# A minibinder for a DUF2383 domain protein

Our target was a DUF2383 domain-containing protein from Flavobacteriaceae. The site lay across several of its helices and the loop joining two of them.

Target sequence: MRYVKKILGQLNDLLLVNFEVEKIYSDVIDEVTDDSLRLFFKERALERNEFSKRINIEIEALGETPERIGALSKNFYKIKTKFKNLAFVKNESDLLDEVFNLKQDSINKYNEVLMQPHLPLKLCKILVKQRDSIQATLRVLKREYAVVA

The starting minibinder, 75 residues long: VNEEDIDPDNLTDAQKKDAYIANVVAVIVLDADPITQAEAERGLKDAMENFGITDERIYRRALRFLRRRIREARQ

Modelled complex:
Amino acid sequence: MRYVKKILGQLNDLLLVNFEVEKIYSDVIDEVTDDSLRLFFKERALERNEFSKRINIEIEALGETPERIGALSKNFYKIKTKFKNLAFVKNESDLLDEVFNLKQDSINKYNEVLMQPHLPLKLCKILVKQRDSIQATLRVLKREYAVVA
Amino acid sequence: VNEEDIDPDNLTDAQKKDAYIANVVAVIVLDADPITQAEAERGLKDAMENFGITDERIYRRALRFLRRRIREARQ
């Protein structure tokens, strides 16, 4: 069915996005010395890994093998370098702005899938839950660092 | 569910909004634990704002749809 093919392509796009964000968060920890911020990135990376595991299960349930990540997006290396540089110079304000941008981009990608008709209800529930988790963290970030408002 | 005439690669803005609202409402109604109508309505409002739907007529239509589905689920 045309909708299943489209949905699978979009789920593989989500896998790539979640993997890239996970890698950025995991890699930036080496440059971060503040214990609270290290824990934040560690927990956010683990969350993205769990999201990817769940999406893999759903792709397999649709009768397909999840795509191997063979190439990262053209912006991945630029964004990762920016994160590591901001962490190295301890520019926490701009670093958290970049976290905010990554979370908003992720939410937009989830919403792109959620605008598809004929999306299986189980999948809708999974995607809404993952997006709401990302959104909840975004709201916490705004409260703790009111300067970004 | 069998609307074969919709092109999943070339959705109109109206089709995107309708599908999004239908998907979100279905999740709200199907939650494993019953939630209050006020919580459900807040969830719909938040989901629509997150997507950027600000048209009050679209919101009122979505709200009527949600309220009908909640009543049906409680019967």

Every structure and binding effect here was inferred by computation, and none was measured. A script chose the changes, and each trial was compared with the best design up to that point, which we will call the parent sequence. Changes were always made in the binder, and target residues are identified as such.

## The first helix and its neighbours

Trial 1 changed Ala19 to Leu and Tyr20 to Arg, both in the binder's first helix. Ala19 had nestled against target Met115, Gln116 and Pro117, while Tyr20 lay on target Leu114 and Met115 and hydrogen-bonded to target Arg131.

The modelled interaction got far weaker, and the parent sequence stayed. The variant could not be placed reliably on the target. Leucine may have crowded a tight space, or arginine may have been a poor substitute for a ring on a nonpolar surface.

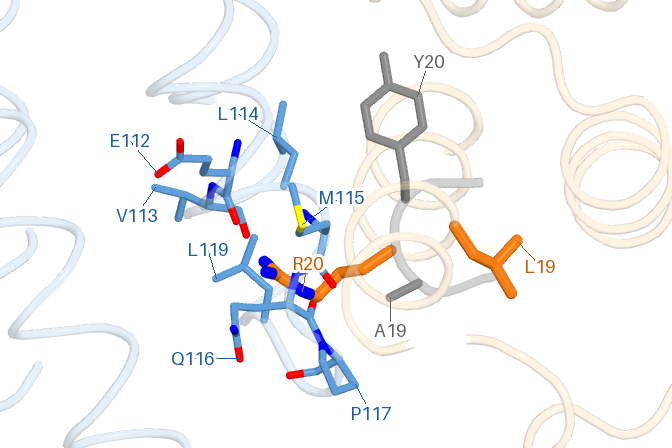
Ala19 to Leu and Tyr20 to Arg are laid onto the parent's pose near target Leu114, Met115, Gln116 and Pro117, with old side chains gray, new ones orange and target residues blue. Here and below, any dashes link polar atoms that lie close in one sampled model; the text goes by what most predictions agree on, which may be fewer bonds.

Trial 2 changed Leu30 to Asp in the first helix and Ala47 to Ser in the second. Leu30 had rested on target Leu121, and Ala47 had only grazed target Arg131.

This variant was expected to be a stronger binder and became the parent sequence. Asp30 kept the leucine contact and added a salt bridge to target Lys125. Ser47 hydrogen-bonded to target Arg131, against which binder Asn50 now also settled. Either new polar contact could have helped, but they arrived together.

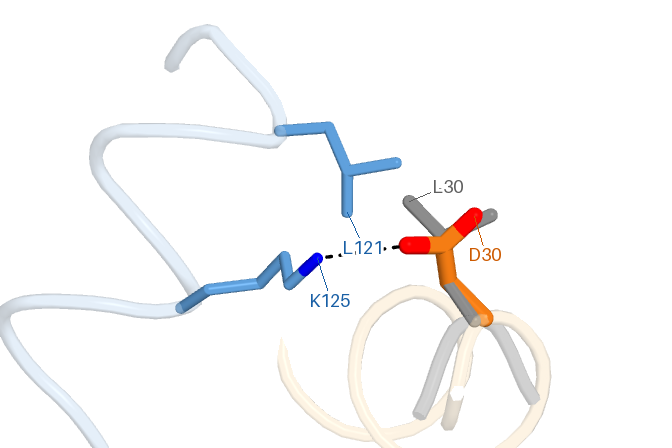
Leu30 to Asp is shown beside target Leu121 and Lys125.

## The second and third helices

Trial 3 changed Ser47 to Ala and Asn50 to Ser. Both old residues had contacted target Arg131, and Asn50 had also hydrogen-bonded to target Asn111 and Gln135.

Predicted binding was about the same, so the parent sequence was retained. Ala47 lost the hydrogen bond to target Arg131, while Ser50 still bonded to target Asn111. That suggested the bonds to target Arg131 and Gln135 from these positions were dispensable.

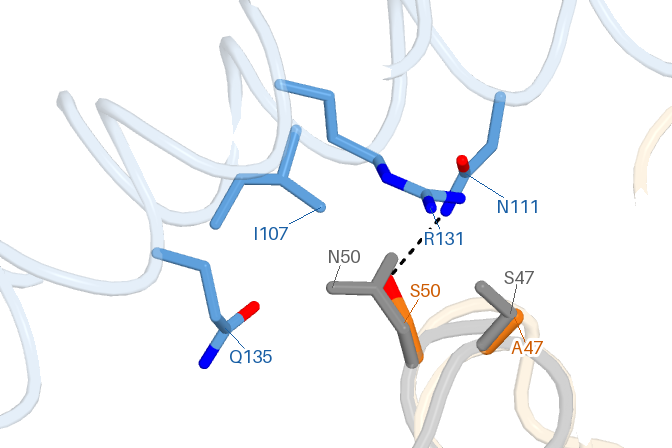
Ser47 to Ala and Asn50 to Ser appear with target Asn111, Arg131 and Gln135.

Trial 4 changed Glu56 to Pro in the third helix, where the glutamate had made no lasting contact with the target.

The modelled interaction held roughly level, and the change was not kept. Pro56 had no steady partner either. Elsewhere, binder Glu3 lost a backbone hydrogen bond to target Tyr3, and binder Asp7 lost a salt bridge to target Arg2, apparently at little cost.

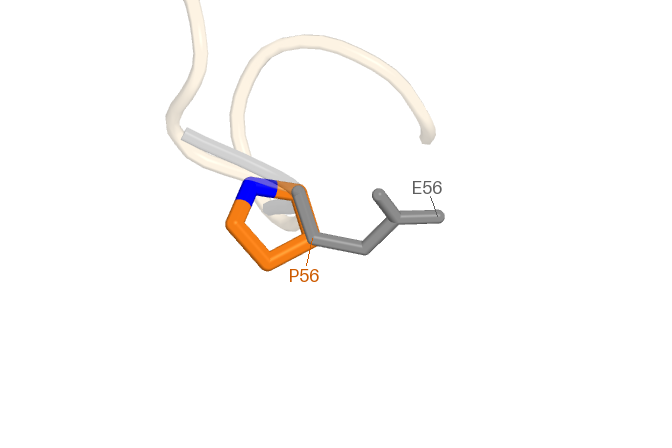
Glu56 to Pro is shown with no target residue near enough to draw.

## Both ends of the first helix

Trial 5 changed Asp30 to Ala and, in the following loop, Pro34 to Arg. Asp30 had touched target Leu121 and paired with target Lys125, whereas Pro34 had no regular target contact.

The modelled interaction got stronger, making this the parent sequence. Ala30 only brushed those two target residues, and Arg34 found no lasting partner, so the contacts did not explain the gain. Alanine's preference for helices or the more positive overall charge might have contributed. The salt bridge was evidently not required.

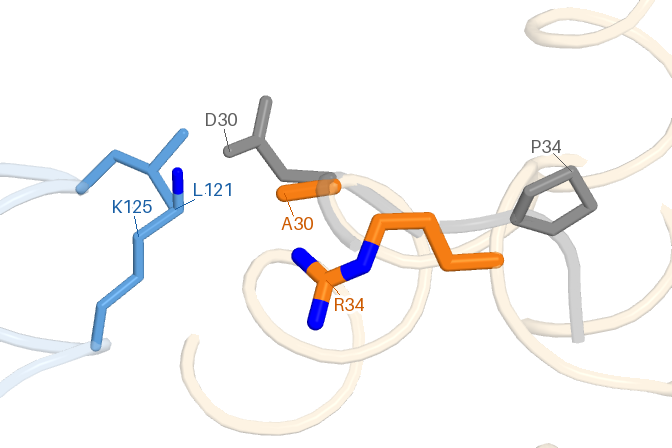
Asp30 to Ala and Pro34 to Arg are drawn with target Leu121 and Lys125.

Trial 6 changed Leu11 to Met in the opening loop and Lys16 to Glu early in the first helix. Leu11 had leaned on target Pro117, and Lys16 on target Met115.

The result was expected to be a far weaker binder and was set aside. No dependable bound arrangement emerged. Reversing the charge at position 16 or putting a more flexible side chain at 11 may have unsettled the packing around the target's loop.

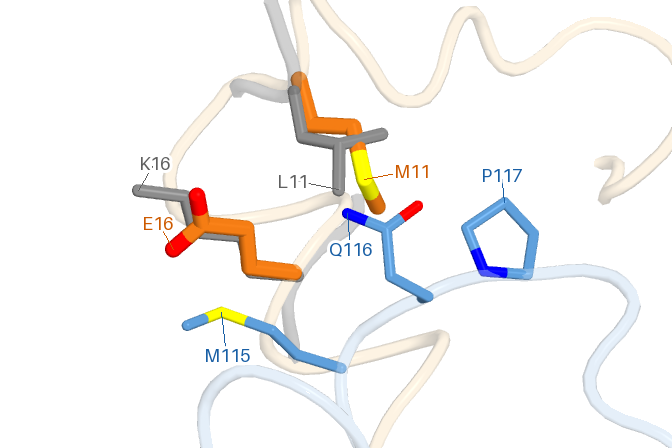
Leu11 to Met and Lys16 to Glu are overlaid on the parent's pose beside target Met115, Gln116 and Pro117.

## The opening loop and the two interface asparagines

Trial 7 changed Glu3 to Asn and Asn50 to Thr. In this parent sequence Glu3 had no steady target contact, while Asn50 bonded to target Asn111 and Gln135 and lay against target Arg131.

There was no appreciable shift in predicted binding, and neither change was kept. Asn3 made a backbone hydrogen bond to target Tyr3, and Thr50 made one to target Asn111. A small polar residue seemed adequate at position 50, though the loop contact could have compensated.

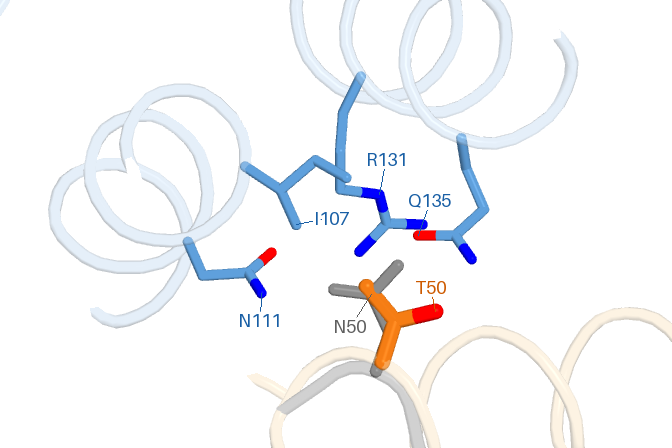
Asn50 to Thr is shown among target Ile107, Asn111, Arg131 and Gln135.

Trial 8 applied Ser47 to Ala and Asn50 to Ser again, now alongside Ala30 and Arg34. Ser47 had bonded to target Arg131, and Asn50 had contacted target Asn111, Arg131 and Gln135.

The modelled interaction was again essentially unchanged, and the parent sequence stood. Ser50 held on to target Asn111, while Ala47 scarcely reached target Arg131. This cast further doubt on the Ser47 hydrogen bond as the source of the gain in trial 2.

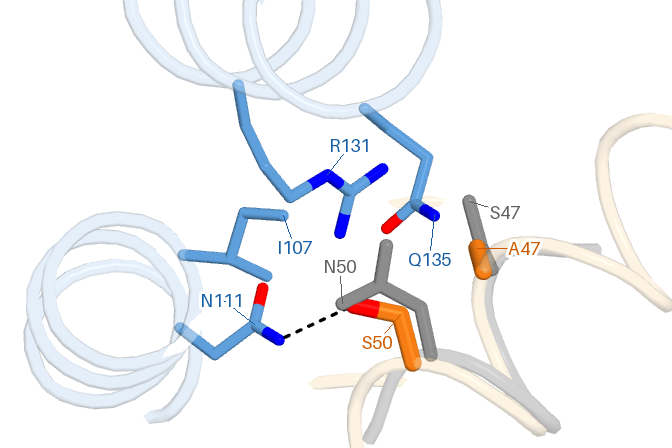
Ser47 to Ala and Asn50 to Ser are seen near target Asn111, Arg131 and Gln135.

Trial 9 changed Glu3 to Lys and Asn23 to Ser. Glu3 had lacked a stable partner. Asn23, in the first helix, had hydrogen-bonded to the backbone of target Leu114 and Gln116 and fitted against target Leu119 and Cys124.

Predicted binding became far weaker, so the variant was dropped. Its position on the target was uncertain. An asparagine amide can both donate and accept hydrogen bonds, and serine was probably too short to bridge the same backbone groups, although this trial alone could not separate the two changes.

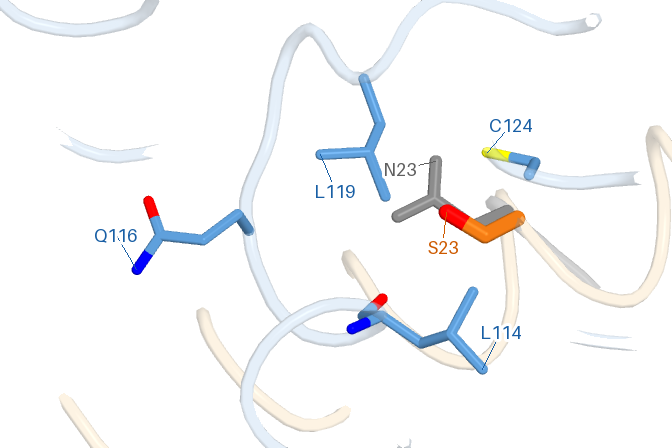
Asn23 to Ser is laid onto the parent's pose among target Leu114, Gln116, Leu119 and Cys124.

Trial 10 changed Asp9 to Glu and Asn50 to Phe. Asp9, in the opening loop, had formed a salt bridge with target Lys6, and Asn50 had engaged target Asn111, Arg131 and Gln135.

This pair was expected to give a weaker binder and was not carried forward. Glu9 preserved the salt bridge, while Phe50 rested on target Gln135 without hydrogen bonds. The likelier cause was the bulky ring in a polar patch, where serine and threonine had both kept a bond to target Asn111.

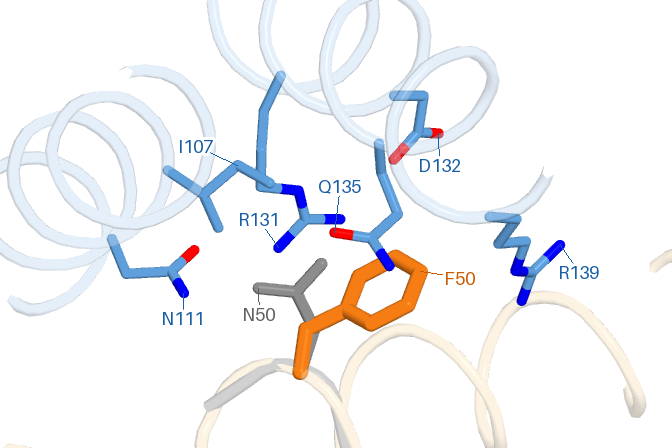
Asn50 to Phe appears with target Asn111, Arg131, Gln135 and Arg139.

Trial 11 changed Pro8 to Lys and Asn23 to Ile. Pro8 had sat against target Arg2, Tyr3 and Lys6, with a backbone hydrogen bond to target Gln116. Asn23 had bridged the target backbone at Leu114 and Gln116.

The modelled interaction got much weaker, leaving the parent sequence in place. No trustworthy complex was predicted. Isoleucine's side chain cannot hydrogen-bond, which again pointed to the loss of Asn23, though removing the rigid proline may also have mattered.

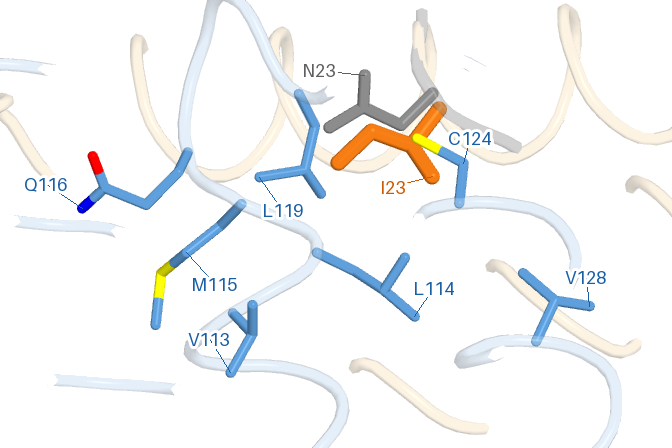
Asn23 to Ile is superimposed on the parent's pose near target Leu114, Gln116, Leu119 and Cys124.

Trial 12 made a single change, Glu3 to Arg, at a loop position that had no persistent hold on the target.

The variant was expected to bind about as well as the parent sequence, which stayed. Arg3 just skimmed target Tyr3 and His118, suggesting that charge mattered little here.

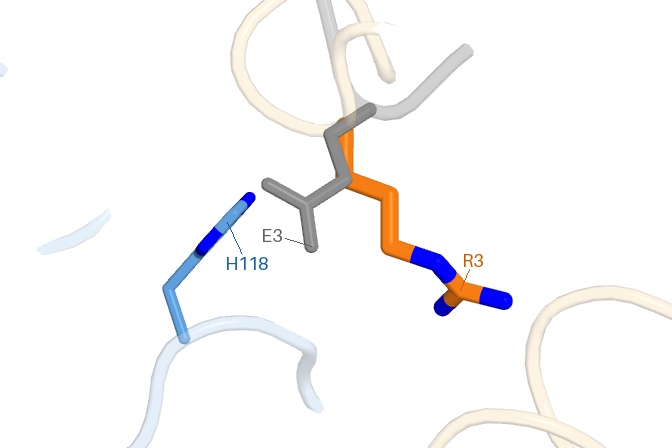
Glu3 to Arg is shown next to target His118.

Trial 13 changed Glu3 to Lys and Leu11 to Val. Of the old residues, only Leu11 had a steady contact, with target Pro117.

Predicted binding hardly moved, and the changes were not adopted. Lys3 lay against target Pro117 and made a backbone hydrogen bond to target His118. Val11 barely reached that proline, but binder Ile6 now met it. Binder Pro8 lost its hydrogen bond, Asp9 its salt bridge, and Asn23 its contact with target Leu119, so gains and losses may have balanced. Tolerance of Lys3 also implicated Asn23 to Ser in trial 9.

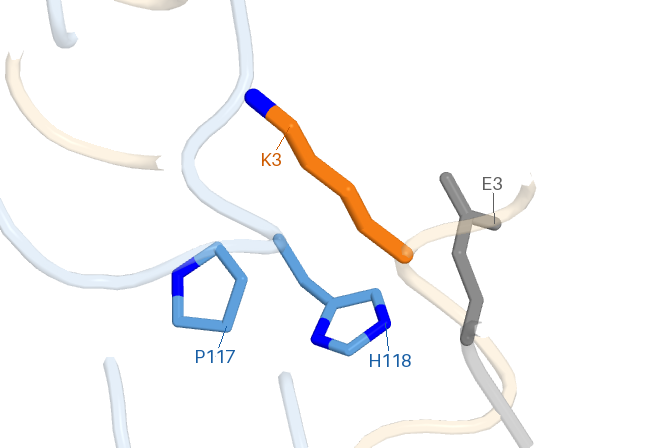
Glu3 to Lys is drawn beside target Pro117 and His118.

Trial 14 changed Ile6 to Trp and Asn50 to Gln. Ile6 had made backbone hydrogen bonds to target Arg2 and Tyr3, while Asn50 had contacted target Asn111, Arg131 and Gln135.

The modelled interaction was comparable, so the parent sequence remained. Trp6 spread over target Tyr3, Pro117 and His118, and Gln50 hydrogen-bonded to target Asn111 and Arg131. The longer amide plausibly did the same job as asparagine.

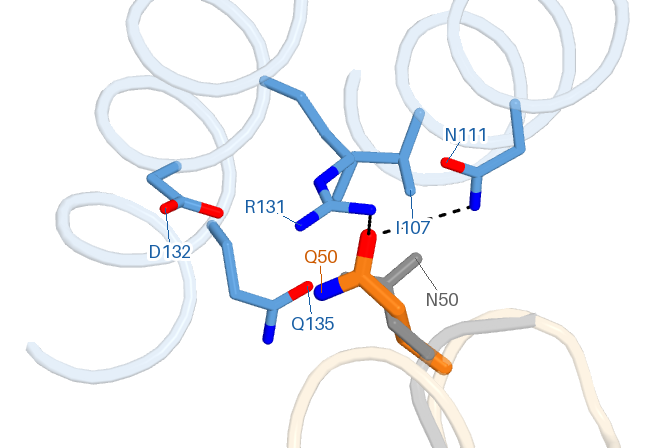
Asn50 to Gln is shown with target Asn111, Arg131, Asp132 and Gln135.

## Around the target's Met115

Trial 15 changed Phe51 to Ala in the second helix. The ring had pressed against target Asn111 and Met115.

This change alone was expected to make a stronger binder, and it entered the parent sequence. Ala51 made only glancing contact with the same residues, so no new contact explained the gain. Perhaps the ring had crowded the interface, and removing it let the helices settle.

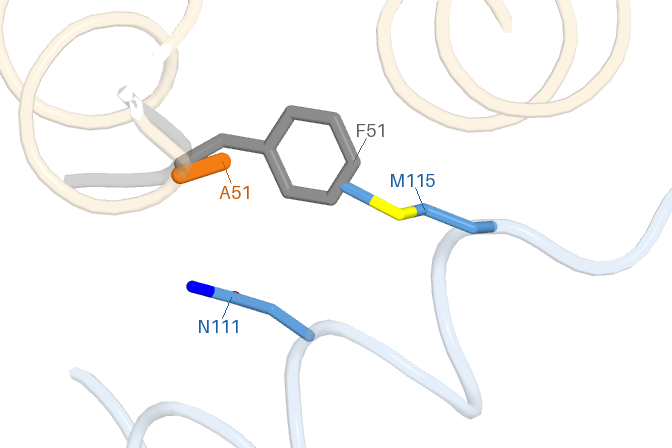
Phe51 to Ala appears beside target Asn111 and Met115.

Trial 16 changed Pro8 to Tyr and Tyr20 to Phe. Pro8 had contacted target Arg2, Tyr3, Lys6 and Gln116. Tyr20 had covered target Asn111, Leu114 and Met115 and hydrogen-bonded to target Arg131.

Predicted binding stayed about level, and the parent sequence was kept. Tyr8 lay against target Tyr3 and Pro117, while binder Ile6 lost its backbone bond to target Tyr3. Phe20 retained the ring contacts without the hydrogen bond, suggesting that the ring mattered more than the hydroxyl.

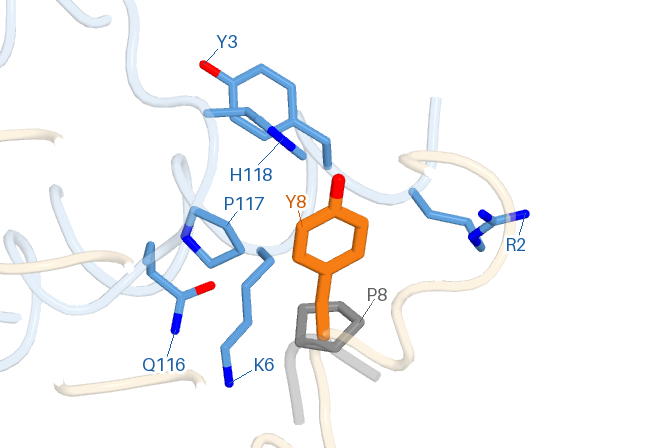
Pro8 to Tyr is shown near target Arg2, Tyr3, Lys6, Gln116 and Pro117.

## The whole interface

The best design came from trial 15 and was expected to be a far stronger binder than the start, with a confidently predicted interface. Its net changes were Leu30 to Ala, Pro34 to Arg, Ala47 to Ser and Phe51 to Ala.

Final sequence: VNEEDIDPDNLTDAQKKDAYIANVVAVIVADADRITQAEAERGLKDSMENAGITDERIYRRALRFLRRRIREARQ

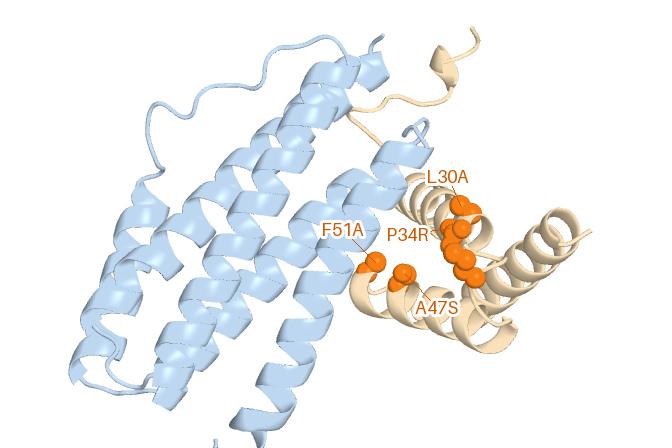
The final complex is shown with the target pale blue, the binder pale orange and side chains that differ from the start as orange spheres.

So what did this target want? The predictions favored a first helix fitted against the target from Leu114 to Val128, with a small Ala19, an aromatic ring at 20 and, most clearly, Asn23 reaching the target backbone. Binder Leu11, Lys16 and Val27 supplied the surrounding packing. These preferences were inferred from paired changes, and Val27 was never varied.

On the second helix, the predictions favored alanine over phenylalanine at 51 and a polar residue at 50 that kept a hydrogen bond to target Asn111. Binder Asp46 paired with target Arg139 but went untested. Position 30 needed no salt bridge, and positions 3 and 6 tolerated quite different side chains. The changes to avoid, on these predictions, were replacing Asn23, combining bulk at 19 with arginine at 20, pairing Met11 with Glu16, and probably putting phenylalanine at 50.